Nanobody mutations at the surface of an ABM domain-containing protein

This site on an ABM domain-containing protein poses a problem of mixed chemistry. Its helices and neighboring strand expose hydrophobic side chains among polar and charged ones, and a nanobody has to cover the former without stranding the latter away from water. All structures here are modeled, and the effects on binding are estimates that no experiment has checked.

Target sequence: MTVPVVAIFVSKPGKEETLEQLFRGVIEKTHAEEGCIIYQLNRDSENPRRFVWTEEWESRDLLQKHLQSAHIIHLFSELPKYIETSDVMVLDKLAGGQAK

Starting nanobody: EVQLLESGGGEVQPGGSLRLSCAASGFTFSKHLMSWYRQAPGKQREWVSTILSGGGTLYAESVKGRFTISRDNAKNTLYLQMSSLRAEDTAVYYCATMPGIDEIVWHAPFYYWGQGTLVTVKP

Folding the sequences together gives this model.
């Protein structure tokens, strides 16, 4: 069963643009990884500092491999400069999916 | 709860060496990547090195060739061997990890940090 992930990052005031560019910098490489099904960067329409990743991975093992990749390790090394808070939820699917 | 405790800091002359240790508990150490960060007075916290669960290592360019990260999974301990130390290496050094997918509360912040150990390289 595939693994949904939601990751929420709130930037420090005035760091929104820089954080977005850092996040954008990992998308192409992540899409090329084994097991990446969905890797989507979103922003809260009501709060320009709140970024939300919506992701789906083929397995927990492949998600863990992603988290240990060079491009993600580099991203994480930079995040403390730009984020105020973070929250990562690895989820279990209950119901729903793609519409017909 | 995740606990990380750094030790091994102290004063050293330029060109000298120190070995930092980080004792870890509260998680399955062997399944987590482990990192060192440092923060000099008045500066932002800076990444130094990472060792992956499988043993692969990554280094910041400023320390490559001078610092060696290692781990002892039997002792739940992370190490940083520092050599050829320079004045710019003066900082508080922190060990850090991130939650494991299977083993840490998923709603927690990305990083857990120790309290740090001070390294001073004398002028």
């Amino acid at each position: 069963m595939t693994v949904p992930v939601v990751a929420i990052f709130v930037s420090k005031p005035g760091k929104e643009e820089t954080l977005e560019q850092l996040f954008r910098g990992v998308i192409e490489k992540t899409h090329a990884e084994e097991g990446c099904i969905i890797y989507q960067l979103n922003r809260d329409s009501e709060n320009p500092r709140r970024f939300v990743w919506t992701e789906e991975w083929e397995s927990r093992d492949l998600l863990q491999k992603h988290l240990q990749s060079a491009h993600i390790i580099h991203l994480f090394s930079e995040l403390p400069k730009y984020i105020e808070t973070s929250d990562v939820m690895v989820l279990d699917k209950l119901a729903g999916g793609q519409a017909k | 709860e995740v606990q990380l405790l750094e030790s091994g800091g102290g004063e050293v002359q330029p060109g000298g060496s120190l070995r930092l240790s980080c004792a870890a508990s509260g998680f399955t150490f062997s399944k987590h990547l482990m990192s060192w960060y440092r923060q000099a007075p008045g500066k932002q916290r800076e990444w130094v090195s990472t060792i992956l669960s499988g043993g692969g290592t990554l280094y910041a360019e400023s320390v490559k060739g001078r610092f060696t990260i290692s781990r002892d999974n039997a002792k739940n301990t992370l190490y940083l061997q520092m050599s050829s130390l320079r004045a710019e290496d003066t900082a508080v050094y922190y060990c850090a990890t991130m939650p494991g997918i299977d083993e840490i509360v998923w709603h927690a912040p990305f990083y857990y940090w120790g309290q740090g150990t001070l390294v001073t390289v004398k002028p």

Numbering runs sequentially along each chain and follows no antibody scheme. Every mutation is in the binder, and each mutant is built on and compared with the best design so far.

1. W106V replaces a CDR3 tryptophan that rests on target Val90. The computed effect is neutral, and tryptophan stays. Valine only grazes target Asp87 and Met89, while binder Phe110 gains contact with target Ser86. The indole seems to contribute little in this setting.

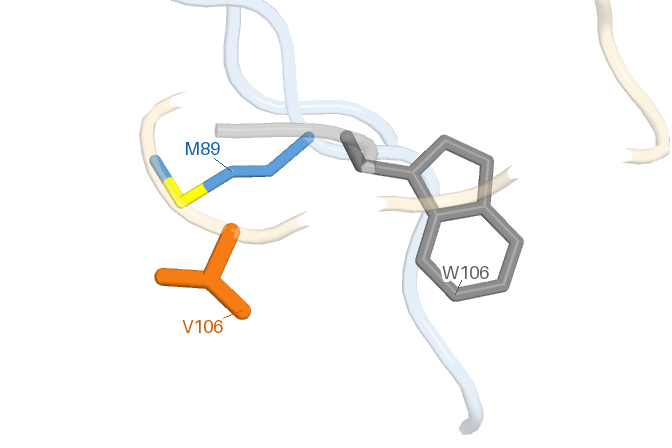
W106V near target Met89, with the old binder overlaid on the new pose, the old side chain gray, the new one orange and target residues blue. In every panel, a dashed line is a polar contact in that particular model; the discussion ignores those that don't recur across predictions.

2. A108D puts a carboxylate on a CDR3 alanine that hardly reaches target Asp87. The mutant ties with the starting design in silico and is set aside. Aspartate hydrogen-bonds to the backbone and side chain of target Ser86, against which binder Phe110 also packs. The new bonds may merely repay the cost of taking water from the charge.

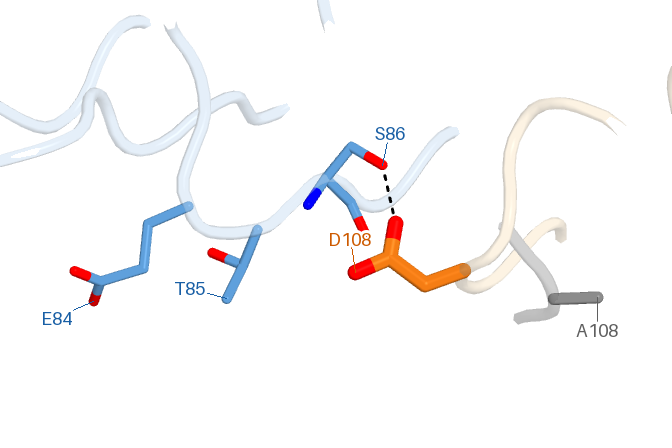
A108D beside target Glu84, Thr85 and Ser86, with the old binder overlaid on the new pose.

3. I101V shortens a CDR3 isoleucine that lies against target Arg60, Leu63, Gln64 and Val90, with a backbone hydrogen bond to Arg60. The mutation is computed to be favorable and is kept. Valine gives up Val90 but holds the rest. Elsewhere, binder Tyr111 and Trp113 gain target Pro80, and binder Met98 leaves target Leu67. The smaller side chain may let the nanobody settle differently across the site.

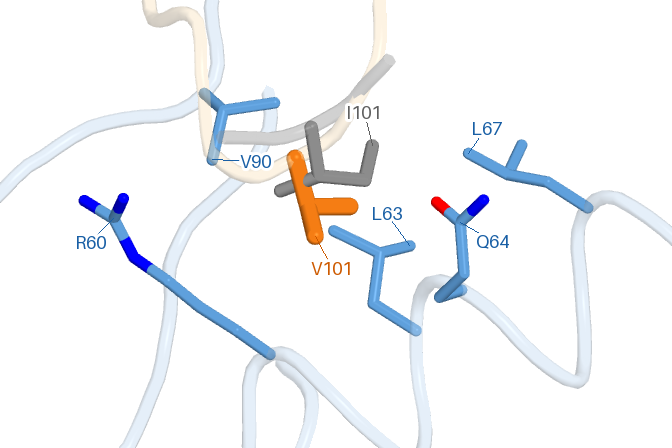
I101V among target Arg60, Leu63, Gln64, Leu67 and Val90.

4. H107G removes a CDR3 imidazole that leans on target Met89. This mutant outperforms the best design so far in silico and replaces it. Glycine just brushes target Asp87, but binder Ile104 now meets target Val88, and binder Trp106 reaches target Ile8 and Asp87. Backbone hydrogen bonds from binder Lys31 to target Gln64 and binder Val101 to target Arg60 are lost. Glycine's flexibility probably helps its neighbors lie along the strand.

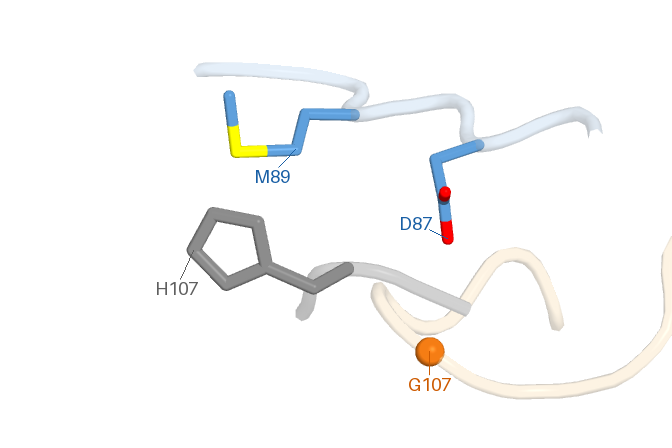
H107G beside target Asp87 and Met89.

5. Y111R exchanges a CDR3 tyrosine that packs against target Phe76 and Pro80 and hydrogen-bonds to the Phe76 backbone. It is computed to be strongly unfavorable and is dropped. Arginine makes only glancing contact with Phe76. A flexible, charged side chain is presumably a poor substitute for a ring on this hydrophobic patch.

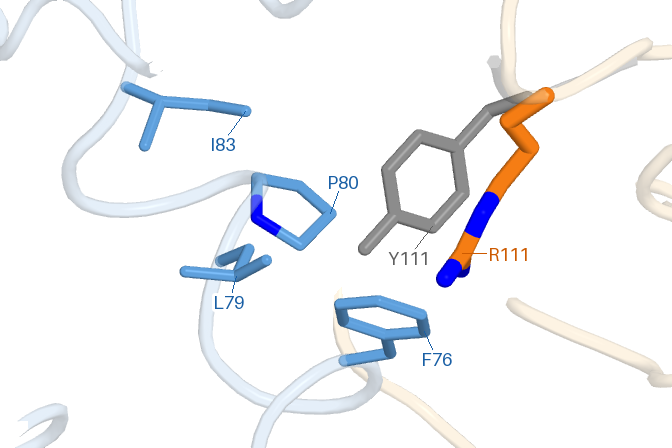
Y111R with target Phe76, Leu79, Pro80 and Ile83.

6. L52I, L58W, W106F and Y111R come together. In CDR2, Leu52 touches target Gln68 and Ile73, and Leu58 touches target Ala70. In CDR3, Trp106 covers target Ile8, Asp87 and Met89, and Tyr111 sits on target Phe76 and Pro80. The combination underperforms badly in silico, and none of it is kept. The model cannot place this nanobody reliably, so there are no new contacts to interpret. Y111R was damaging alone and could suffice as the cause, leaving the other mutations unjudged.

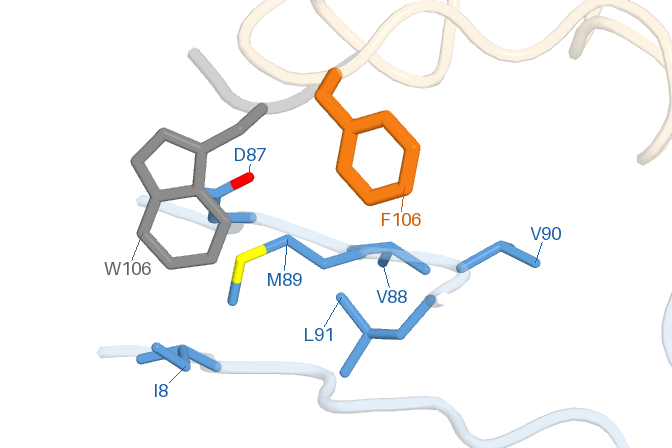
W106F, one mutation of the set, with target Ile8 and Asp87 through Leu91.

7. L52T makes the CDR2 leucine on target Gln68 and Ile73 smaller and more polar. The computed effect is favorable, and threonine is carried forward. It keeps only Gln68, while binder Leu33 takes up target Ile73 and the backbone of binder Lys31 hydrogen-bonds to target Gln64 and Gln68. Framework Gln44 loses target Lys81. Less bulk in CDR2 plausibly lets CDR1 approach the helices more closely.

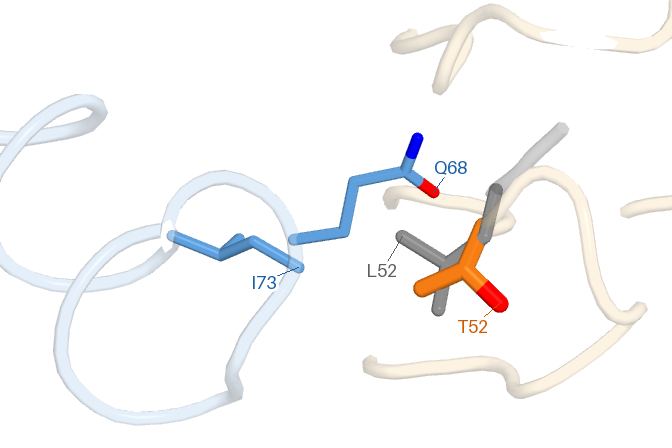
L52T next to target Gln68 and Ile73.

8. T50M, S53T, D102A and Y111V span CDR2 and CDR3. Binder Thr50 touches target Ile73, Ser53 hydrogen-bonds to target Gln68, Asp102 forms a salt bridge with target Arg60, and Tyr111 engages target Pro80 and the Phe76 backbone. Together they are computed to be highly unfavorable, so the best design so far stands. No trustworthy bound arrangement emerges. Losing the ring and the salt bridge is a reasonable explanation, but the individual effects cannot be separated.

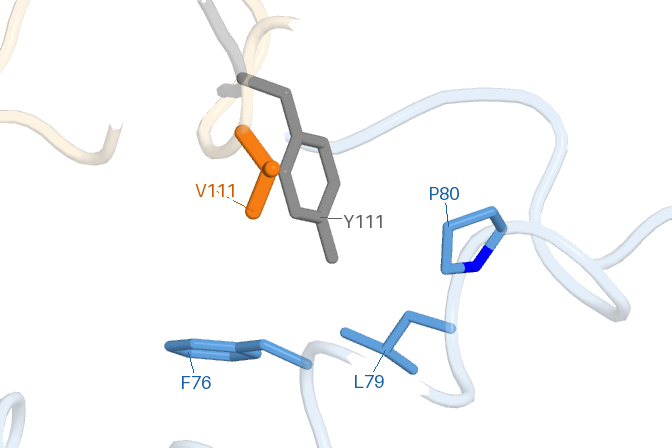
Y111V, one mutation of the set, with target Phe76, Leu79 and Pro80.

9. D102L swaps the CDR3 aspartate paired with target Arg60 for a hydrocarbon of similar shape. The mutant underperforms in silico and is discarded. Leucine scarcely contacts the arginine. Framework Tyr37 gains a hydrogen bond to the target Phe76 backbone and framework Trp113 meets target Pro80, while binder Leu33 loses target Ile73. The likeliest cost is that Arg60 has lost its polar partner.

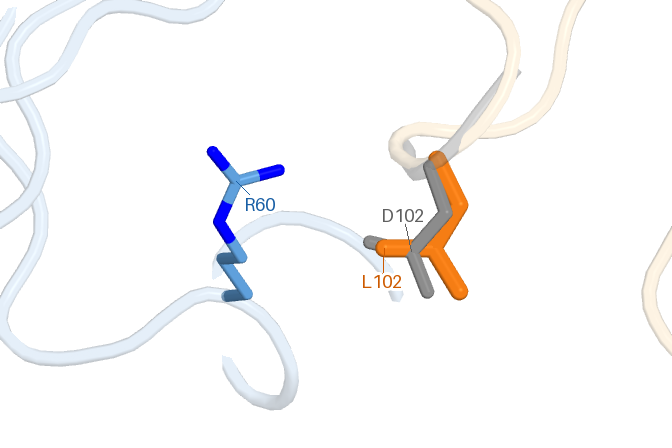
D102L opposite target Arg60.

10. M98I substitutes a branched side chain for the CDR3 methionine on target Phe76. Computed to be favorable, this mutant becomes the best design so far. Isoleucine rests on the same ring, and binder Phe110 loses target Phe9 and Ser86. The contacts do not explain the gain, although a stiffer side chain may sacrifice less freedom on binding.

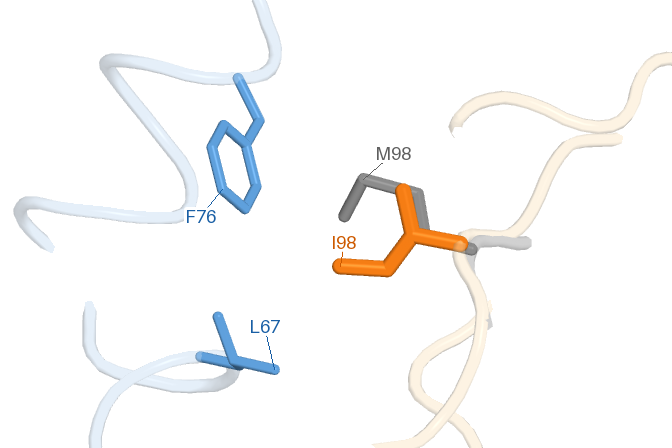
M98I near target Leu67 and Phe76.

11. I104W enlarges a CDR3 residue lying across target Val88 and Val90. The prediction is essentially unchanged, and isoleucine remains. Tryptophan covers the same valines. Binder Phe110 picks up target Phe9, Leu79 and Ser86, while binder Trp106 loses target Ile8. There appears to be room for bulk here, but no net reward.

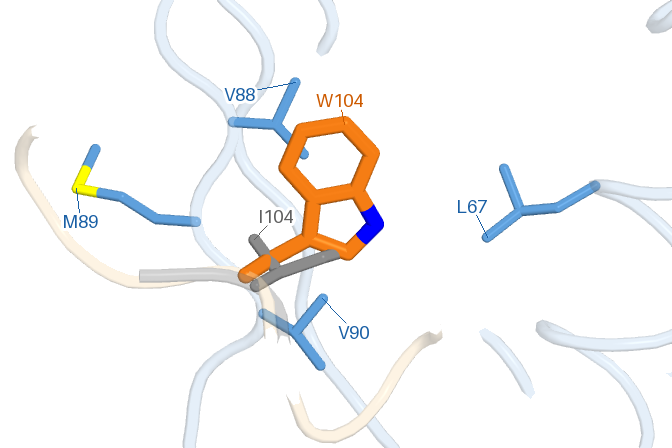
I104W with target Leu67, Val88, Met89 and Val90.

12. Y111D places a short acid where tyrosine packs against target Phe76 and Pro80 and bonds to the Phe76 backbone. In silico it underperforms by a wide margin and is not retained. Aspartate makes no lasting contact with the target. Since either charge fares poorly here, the common cause is probably the loss of hydrophobic packing.

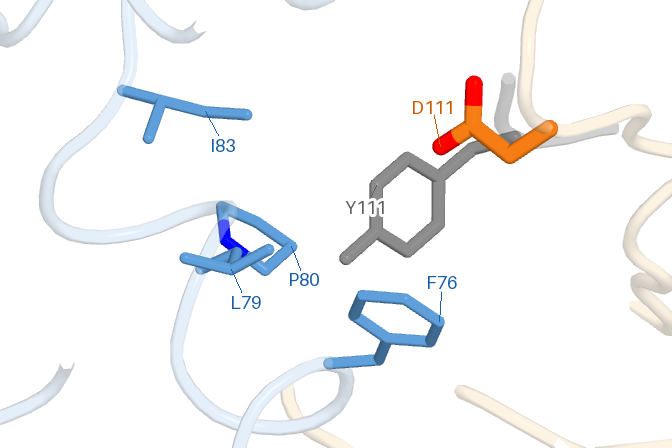
Y111D with target Phe76, Leu79, Pro80 and Ile83.

13. G100S, D102N, W106S and Y111F all fall in CDR3. Beforehand, Gly100 skims target Gln64, Asp102 pairs with target Arg60, Trp106 covers target Ile8, Asp87 and Met89, and Tyr111 engages target Phe76 and Pro80. The set outperforms the best design so far in silico and is adopted whole. Ser100 still only skims Gln64, Asn102 hydrogen-bonds to Arg60, and Ser106 hydrogen-bonds to Asp87 while keeping Met89. Phe111 gives up tyrosine's hydrogen bond and lies against target Phe76, Leu79 and Ile83. The ring may sit better without its hydroxyl, and a neutral amide may be enough for the arginine, but no single mutation can be credited.

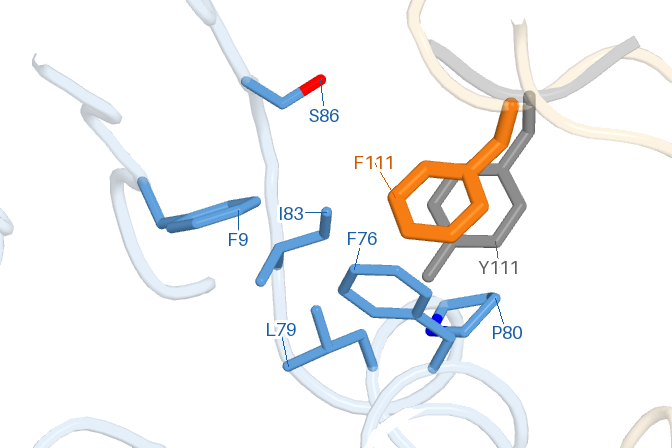
Y111F, one mutation of the set, with target Phe9, Phe76, Leu79, Pro80, Ile83 and Ser86.

14. S100T adds a methyl group to the CDR3 serine at the edge of target Gln64. The computed result is about even, so serine stays. Threonine packs against Gln64, but the backbone of binder Lys31 loses its hydrogen bond to that residue. These changes may cancel.

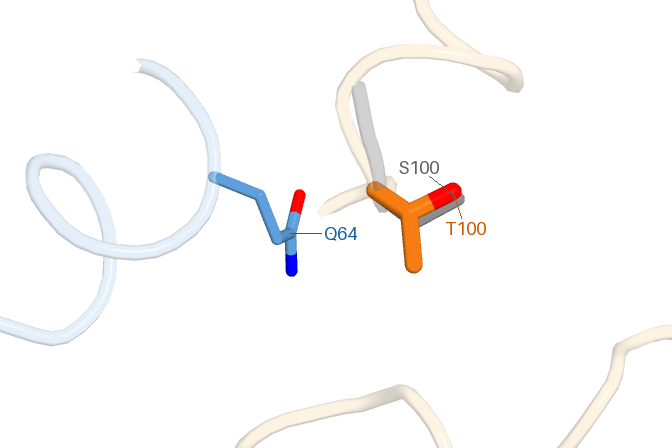
S100T beside target Gln64.

15. K31Y changes a CDR1 lysine whose backbone hydrogen-bonds to target Gln64 and Gln68. It makes no appreciable difference in silico, and lysine is retained. Tyrosine forms the same bonds, which suggests that this position works through its main chain.

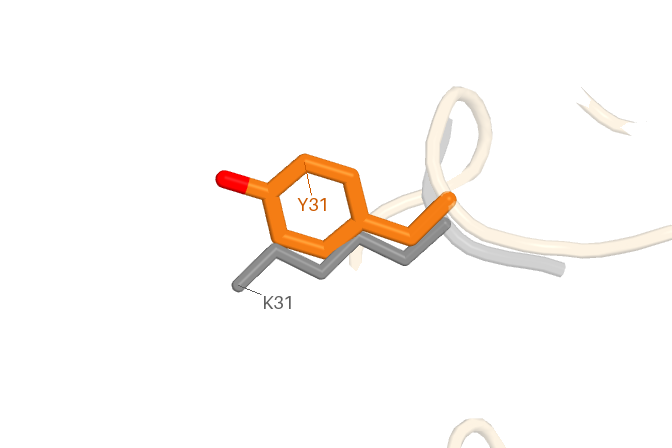
K31Y, with no target residue near enough to be drawn.

16. F110M replaces the CDR3 ring on target Phe76 and Val88 with a flexible thioether. The mutation is computed to be neutral and is left out. Methionine keeps those contacts, while binder Phe111 trades target Ile83 for Pro80. Hydrophobic bulk seems sufficient at position 110, even without a ring.

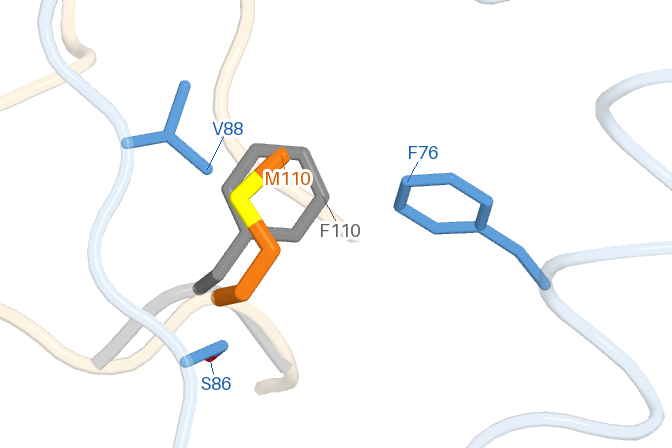
F110M with target Phe76, Ser86 and Val88.

The best design overall is mutant 13, which far outperforms the starting nanobody in silico and has a confidently predicted interface. It carries L52T, M98I, G100S, I101V, D102N, W106S, H107G and Y111F.

Final nanobody: EVQLLESGGGEVQPGGSLRLSCAASGFTFSKHLMSWYRQAPGKQREWVSTITSGGGTLYAESVKGRFTISRDNAKNTLYLQMSSLRAEDTAVYYCATIPSVNEIVSGAPFFYWGQGTLVTVKP

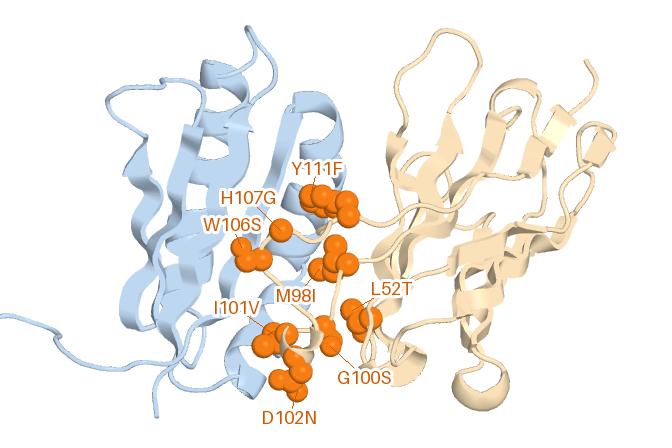
The final complex, with the target pale blue, the binder pale orange and side chains that differ from the start as orange spheres.

The predictions favor a binder that surrounds target Phe76 with hydrophobic side chains from positions 98, 110 and 111. Isoleucine is preferred to methionine at 98, and either phenylalanine or methionine serves at 110. Position 111 is the most sensitive of those tested and favors an aromatic ring, which as phenylalanine also reaches target Leu79 and Ile83. Along the target strand, the favored binder has a hydrophobic residue at 104 over Val88 and Val90 and a glycine at 107, and it does not need tryptophan at 106.

Toward the helices, the models prefer compact binder side chains, valine at 101 and threonine at 52, with hydrogen bonds from binder positions 31 and 53 to the target's glutamines. Target Arg60 appears to want a polar partner at binder position 102, either aspartate or, in the combination tested, asparagine. The substitutions to avoid are leucine at 102 and, above all, a charge at 111. Extra bulk at 31, 100 or 104 and a carboxylate at 108 bring no predicted benefit.